Researcher: The target is the ribonuclease VapC from the Terrabacteria group, possibly just one domain of it, and the binder is a 91-residue minibinder.

Target sequence: MFLLDTNVISELFRPIPNPAVLAWYDQTPKRELFLSAITVAELDQGVALLPEGRRKEGLRAAVTTLVEMDFRDRVLSFDLEAAWQYGVLVEARSRQGLSVSVNDALIAAIALSRRCVVVTRNQKDFCGVAALQIFNPFEAAESGDADGSDD

Starting binder sequence: DLILVALFFKDRKGRRFRVRIFMNESDPEKYRVEISPGGGPVREKKSKRPVPGGEPLPPREVKKSEVADENGKNDKDKIKKLVEEIIDEYQ

Here is the predicted structure of the unmutated complex.
Amino acid sequence: MFLLDTNVISELFRPIPNPAVLAWYDQTPKRELFLSAITVAELDQGVALLPEGRRKEGLRAAVTTLVEMDFRDRVLSFDLEAAWQYGVLVEARSRQGLSVSVNDALIAAIALSRRCVVVTRNQKDFCGVAALQIFNPFEAAESGDADGSDD
Amino acid sequence: DLILVALFFKDRKGRRFRVRIFMNESDPEKYRVEISPGGGPVREKKSKRPVPGGEPLPPREVKKSEVADENGKNDKDKIKKLVEEIIDEYQ
């Protein structure tokens, strides 16, 4: 299961998205692609803070349609199981002296509870969590080199 | 033009497409549909051509009513129908 963060989803709205991100997203089974409710809230917030006008309304429509059509029934909530992961994860990061973003901690807790790989452009925002798997599709050489030869 | 829809669509045959729909700023009742066949990097075998699906379909101009409901909101069933019809024309 892949849990996509805001930066990965926002790439889909660019006129010319990063080809590696597109290739990864397109070749990944749709049933394996998830959003957290935290990511949906971040997407909605980004639109809500735009100046009033046609661009804001267009992006609102695009975000709503994406979530409801591409991710229906694949939006993961911060539930009780995630809540038990949250405390452990925050403590581990504090011991390492790492700053803690509340939203990143919530996303990481969901990913740990559901055994998801966090898919993000900013892997350093999730570093220091030993059990957390992270993948950055913006860096074309990461998994592709190993898989292209050995699979 | 202003983006209204950005989706990764899977048709009835399991083929994947990137769909984007834009509003024409000069005429908000006209929408432009861009469909690119999906697929990761396609490794061409020496004896075979690339799989069809890397080339974008010609852009389509459609009416807002083919995408949106009577309230002007994107309609999921209309979008699915429209995209399937366009893809089927390029069988």

Where do they meet?

Modeller: On a mostly helical surface of the target. One side includes Phe13, Leu22, Tyr25 and Asp26, along with the loop around Pro15, and the other runs from Arg54 to Asp70. The binder covers it with its first two strands, some loop residues and a helix. All the structures and outcomes here are computed, and none is measured.

Researcher: Each step makes one swap in the binder and is compared with the parent sequence, the best design so far. What does Pro41 to Ile do?

Modeller: Predicted binding is about the same. Pro41 sits in a binder loop and rests against the target's Ala23, while Ile only grazes Ala23 and Gln27. The larger hydrophobic side chain seems to find little to hold there, and the parent sequence keeps Pro.

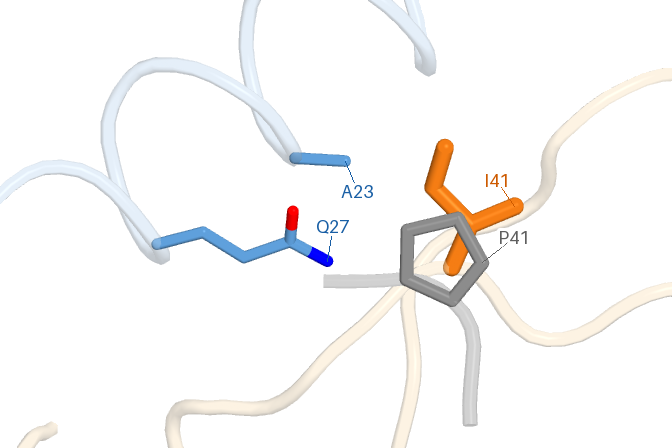
Pro41 to Ile near the target's Ala23 and Gln27, with the old side chain in gray, the new one in orange and target residues in blue. Only one of the repeated predictions is pictured each time, with dashes for its possible hydrogen bonds; the description keeps to bonds found in a majority of the models.

Researcher: What about Arg16 to Lys, on the second strand?

Modeller: There is no real change in predicted binding. Arg16 lies against the target's Asp26 and hydrogen bonds to the backbone of Asp26 and Thr28. Lys keeps both interactions with Asp26 but lets go of Thr28. A long, positively charged side chain reaching Asp26 may be enough. Arg stays.

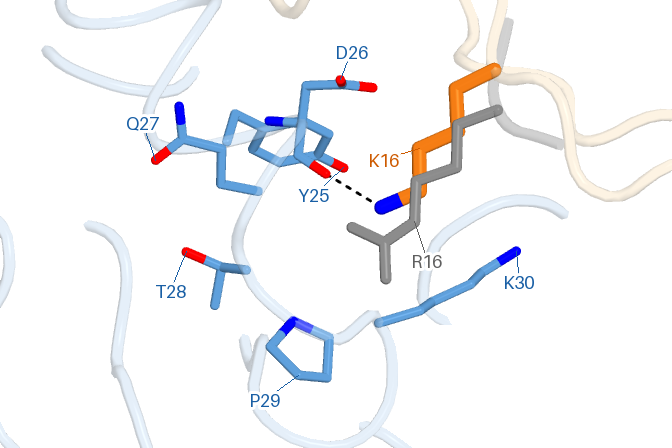
Arg16 to Lys beside the target's stretch from Tyr25 to Lys30.

Researcher: And Val5 to Met, on the first strand?

Modeller: Predicted binding is much weaker. Val5 only brushes the target's Ala62 and Thr65, yet with Met the binder has no reliable placement. Such light contacts don't explain the loss. Val is compact and favors strands, so the longer Met might crowd the interface or unsettle the strand. The swap is dropped.

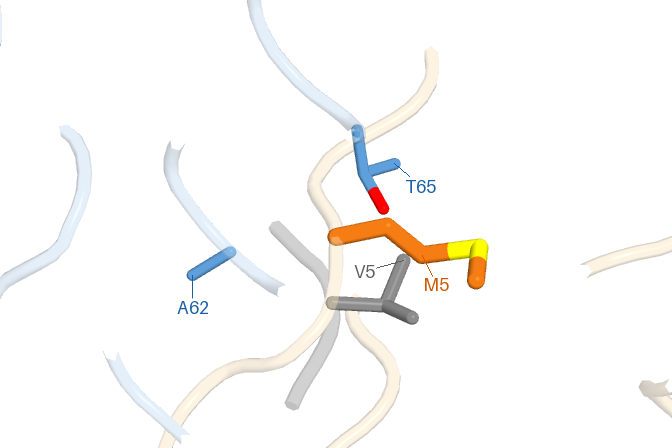
Val5 to Met near the target's Ala62 and Thr65.

Researcher: How does Arg18 to Asn fare?

Modeller: It makes predicted binding far weaker. Arg18 extends from the second strand to lie against the target's Pro17 and Leu22, and the Asn variant gives no trustworthy complex. Arginine has a long hydrocarbon stem as well as a charged tip. Asn has neither and probably falls short of that surface, so Arg remains.

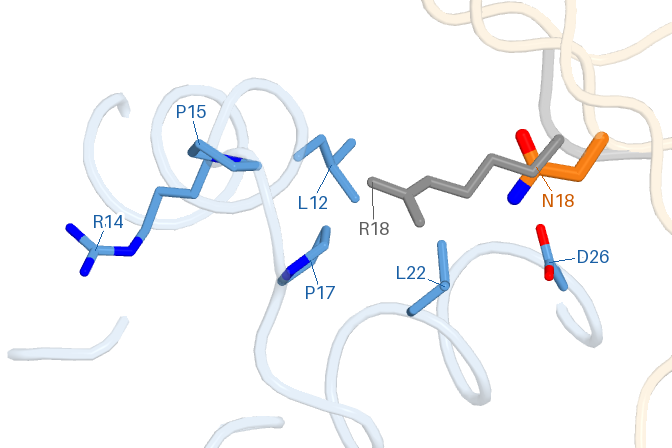
Arg18 to Asn among the target's Leu12, Arg14, Pro15, Pro17, Leu22 and Asp26.

Researcher: Farther along that strand, what happens with Arg20 to Lys?

Modeller: Predicted binding holds roughly level. Arg20 hydrogen bonds to the backbone of the target's Pro15, whereas Lys bonds to the backbone of Phe13 and leans on that residue. The binder's Phe8 also loses the target's Leu22 and picks up Leu66 and Asp70. These exchanges appear to cancel, and the parent sequence is unchanged.

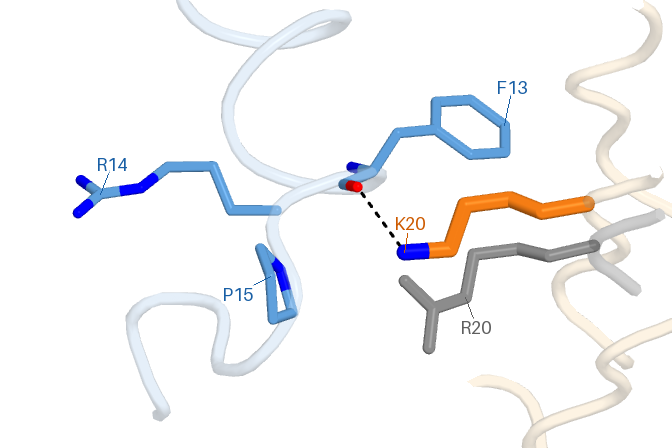
Arg20 to Lys beside the target's Phe13, Arg14 and Pro15.

Researcher: What does Asn74 to Gln give?

Modeller: Weaker predicted binding. From its loop, Asn74 hydrogen bonds to the target's Thr65, and with Gln the binder's position becomes uncertain. Gln carries the same amide one carbon farther out, which suggests that this bond depends on reach. Asn is retained.

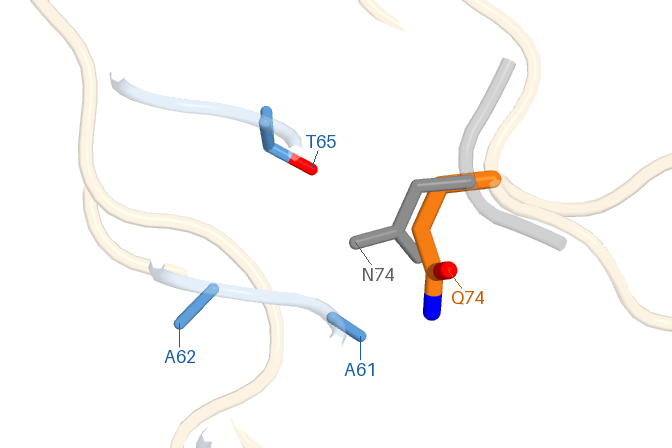
Asn74 to Gln near the target's Ala61, Ala62 and Thr65.

Researcher: Back in the earlier loop, what about Pro41 to Ser?

Modeller: Predicted binding hardly moves. Ser gives up proline's contact with the target's Ala23 and makes no lasting one of its own, and the binder's Phe8 slips off the target's Leu22. With a small polar residue doing as well as Pro or Ile, this position seems to contribute little. Pro stays.

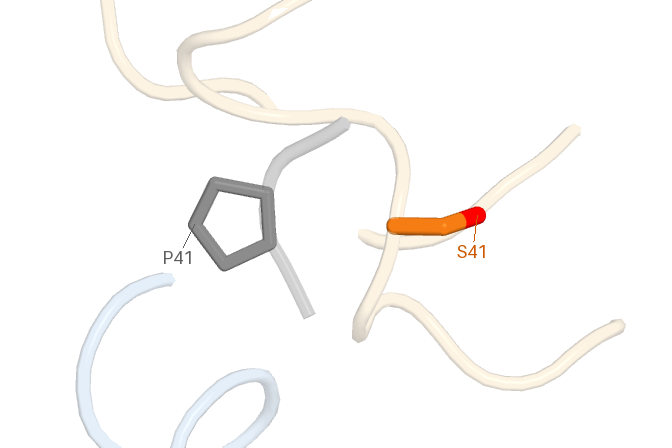
Pro41 to Ser, with the old binder laid onto the new pose and no target residue close enough to be drawn.

Researcher: And Arg20 to Met?

Modeller: Predicted binding is much stronger. The hydrogen bond to the backbone of the target's Pro15 goes, and Met settles against the target's Phe13. The binder's Phe8 and Arg18 now reach Phe13 too. Lys also touched that residue without any gain, so contact alone is not the explanation. More likely, a flexible, uncharged side chain lets a hydrophobic cluster close around the ring without bringing a charge along. Met20 joins the parent sequence.

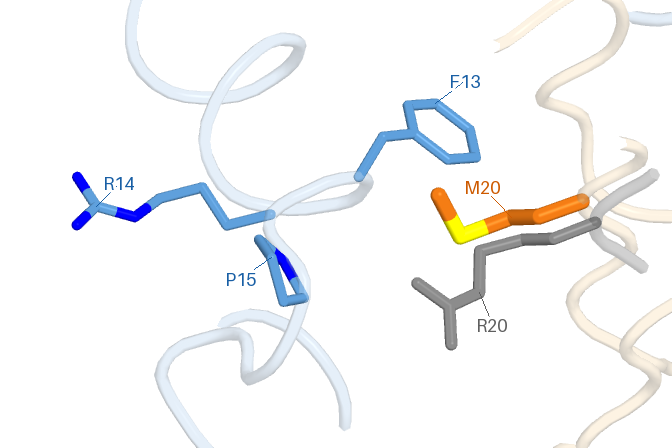
Arg20 to Met beside the target's Phe13, Arg14 and Pro15.

Researcher: With Met20 in place, what does Ala6 to Gly do?

Modeller: Predicted binding becomes far weaker. Ala6, on the first strand, sets its methyl group against the target's Phe13, while Gly only skims Phe13 and Leu66. Removing the methyl probably leaves a gap beside the ring, and glycine's flexibility may loosen the strand as well. Ala is kept.

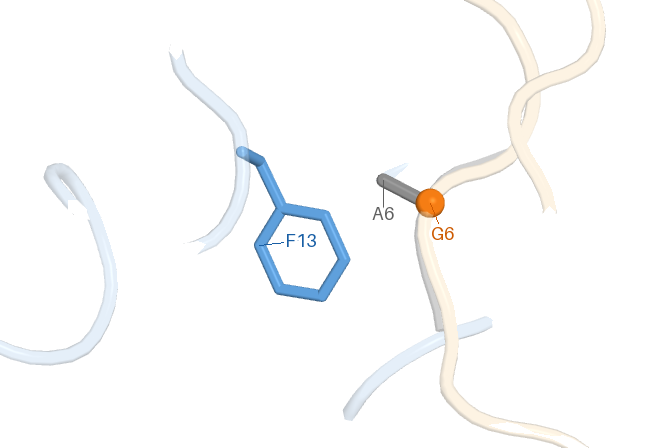
Ala6 to Gly next to the target's Phe13.

Researcher: In the binder's helix, how about Lys76 to Tyr?

Modeller: That gives stronger predicted binding. Lys76 lies against the target's Glu68 and Met69, but its positive charge is close to that of the target's Arg72. Tyr keeps those contacts, adds Thr65 and hydrogen bonds to Glu68. The gain plausibly comes from relieving the repulsion while supplying a broad ring and a hydroxyl, though one swap can't separate these effects. The parent sequence now carries Met20 and Tyr76.

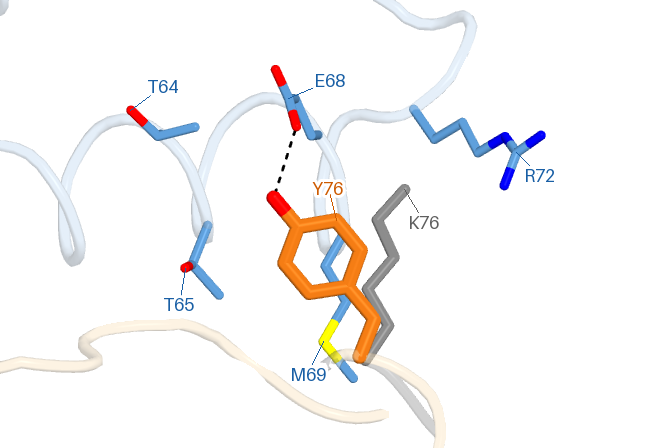
Lys76 to Tyr among the target's Thr64, Thr65, Glu68, Met69 and Arg72.

Researcher: What comes of Leu7 to Ala?

Modeller: Predicted binding is essentially unchanged. Leu7, on the first strand, touches the target's Met69 and Asp70, but Ala touches Phe13 as the binder shifts. The binder's Leu2 leaves the target's Arg54 and Arg55, and its Ile3 moves from Leu59 to Arg54. Meanwhile its Leu4 gains side-chain contact with the target's Ala62, and its Val5 forms a backbone hydrogen bond there. The new seating seems to make up for what is lost. Leu stays.

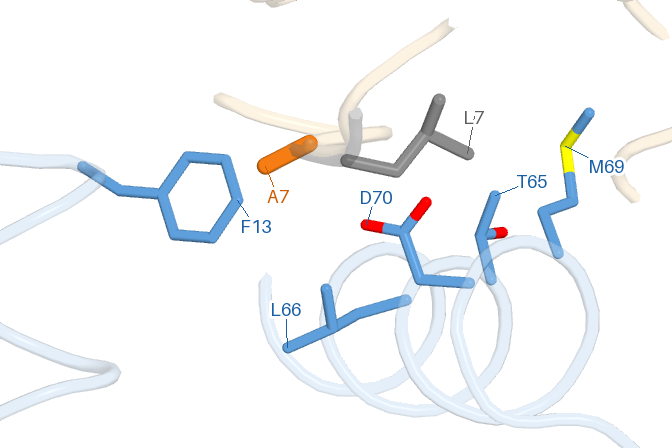
Leu7 to Ala with the target's Phe13, Thr65, Leu66, Met69 and Asp70.

Researcher: And Ile79 to Leu, in the helix?

Modeller: Much weaker predicted binding follows. Ile79 presses against the target's Met69, and the Leu variant finds no convincing position on the target. The two side chains are equal in size and both hydrophobic, but they branch at different carbons. Shape therefore seems to matter, either against Met69 or within the binder's own fold. Ile remains.

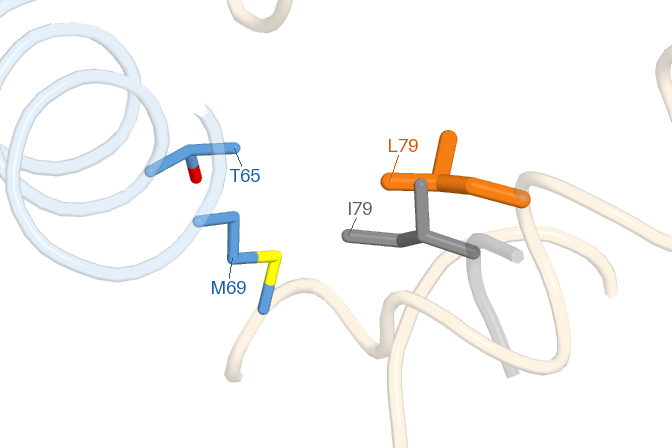
Ile79 to Leu near the target's Thr65 and Met69.

Researcher: What does Leu4 to Phe do on the first strand?

Modeller: Predicted binding is far weaker. Leu4 lies over the target's Gly58, and its backbone hydrogen bonds to that of Ala62. Phe keeps the bond but moves onto Ala61. The binder's Asn24 gains a bond to the target's Arg54, and its Asn74 engages Ala61. However, its Leu7 loses the target's Met69, and its Tyr76 loses both packing and hydrogen bonding with Glu68. The ring may be too bulky for the spot over Gly58, disturbing more valuable contacts elsewhere. The swap is not kept.

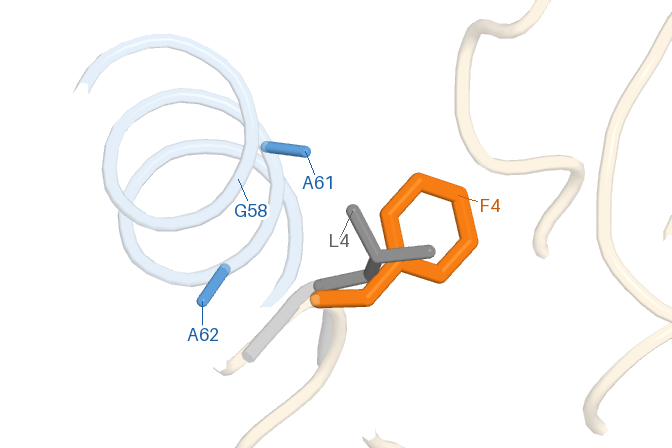
Leu4 to Phe by the target's Gly58, Ala61 and Ala62.

Researcher: How about Phe8 to Tyr?

Modeller: It leaves predicted binding much weaker. Phe8, on the same strand, nestles among the target's Leu12, Phe13, Leu22 and Tyr25, with a backbone hydrogen bond to Asp70. With Tyr, no dependable arrangement emerges. The only addition is a hydroxyl, which presumably lacks room or a bonding partner in this largely hydrophobic pocket. Phe stays.

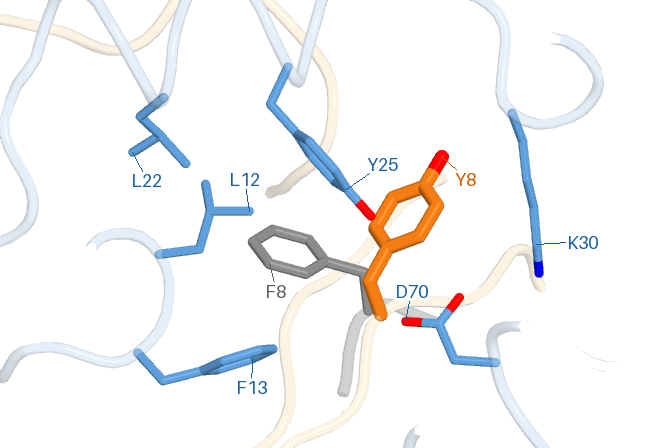
Phe8 to Tyr, with the variant laid onto the earlier design's pose, among the target's Leu12, Phe13, Leu22, Tyr25, Lys30 and Asp70.

Researcher: And Pro41 to Arg?

Modeller: Predicted binding stays about where it is. In the current parent sequence, Pro41 has no consistent contact with the target, and Arg only grazes the target's Ala23. As with Ile and Ser, the side chain seems too peripheral to matter, so Pro remains.

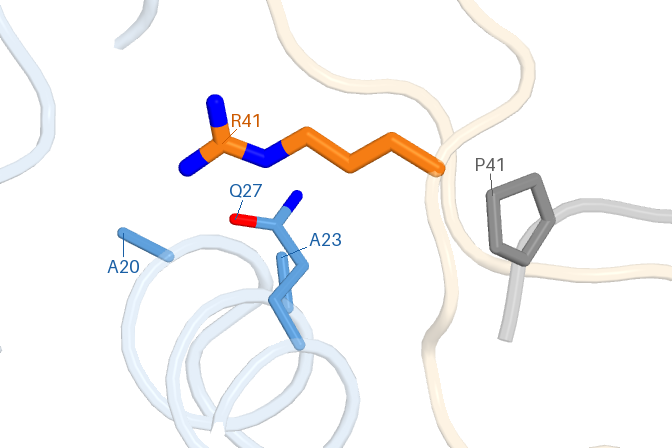
Pro41 to Arg, with the old binder laid onto the new pose, near the target's Ala20, Ala23 and Gln27.

Researcher: Which design is best overall?

Modeller: The one with Arg20 to Met and Lys76 to Tyr. Its predicted binding is far stronger than that of the starting design, and its interface is modelled with confidence.

Final binder sequence: DLILVALFFKDRKGRRFRVMIFMNESDPEKYRVEISPGGGPVREKKSKRPVPGGEPLPPREVKKSEVADENGKNDYDKIKKLVEEIIDEYQ

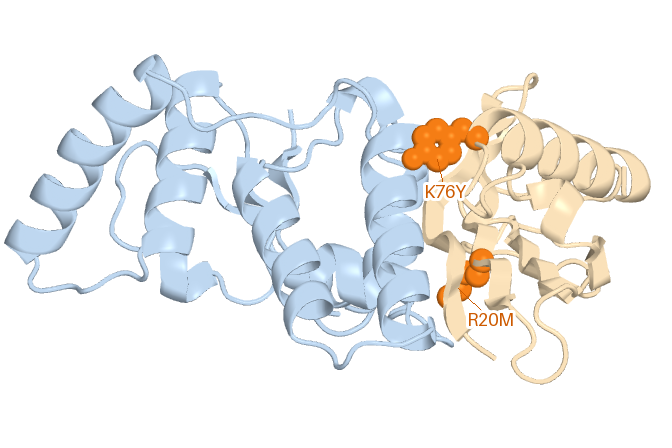
The whole final complex, with the target in pale blue, the binder in pale orange and the side chains that differ from the start as orange spheres.

Researcher: So what does this target want from a binder?

Modeller: The predictions favor close hydrophobic packing around the target's Phe13, with Phe at binder position 8 and Ala at 6. They also favor uncharged Met over Arg or Lys at 20, although Met20 is not among the steady contacts in the final model, so its benefit may be partly indirect. Position 18 suits the long Arg, which in that model lies on the target's Phe13 and Pro17 and bonds to the backbone of Leu12, Arg14 and Pro15. Either Arg or Lys at 16 serves the target's Asp26.

On the other side, they favor Leu at binder position 4 over the target's Gly58, Asn at 74 for Thr65, Tyr at 76 for Glu68 and Met69, and Ile at 79 for Met69. Position 41 tolerates varied chemistry, and 7 accepts Ala with a shift in pose. They argue against extra bulk at 4 or 5, Gly at 6, a hydroxyl at 8, a short side chain at 18, a longer amide at 74, different branching at 79, and probably a positive charge beside the target's Arg72.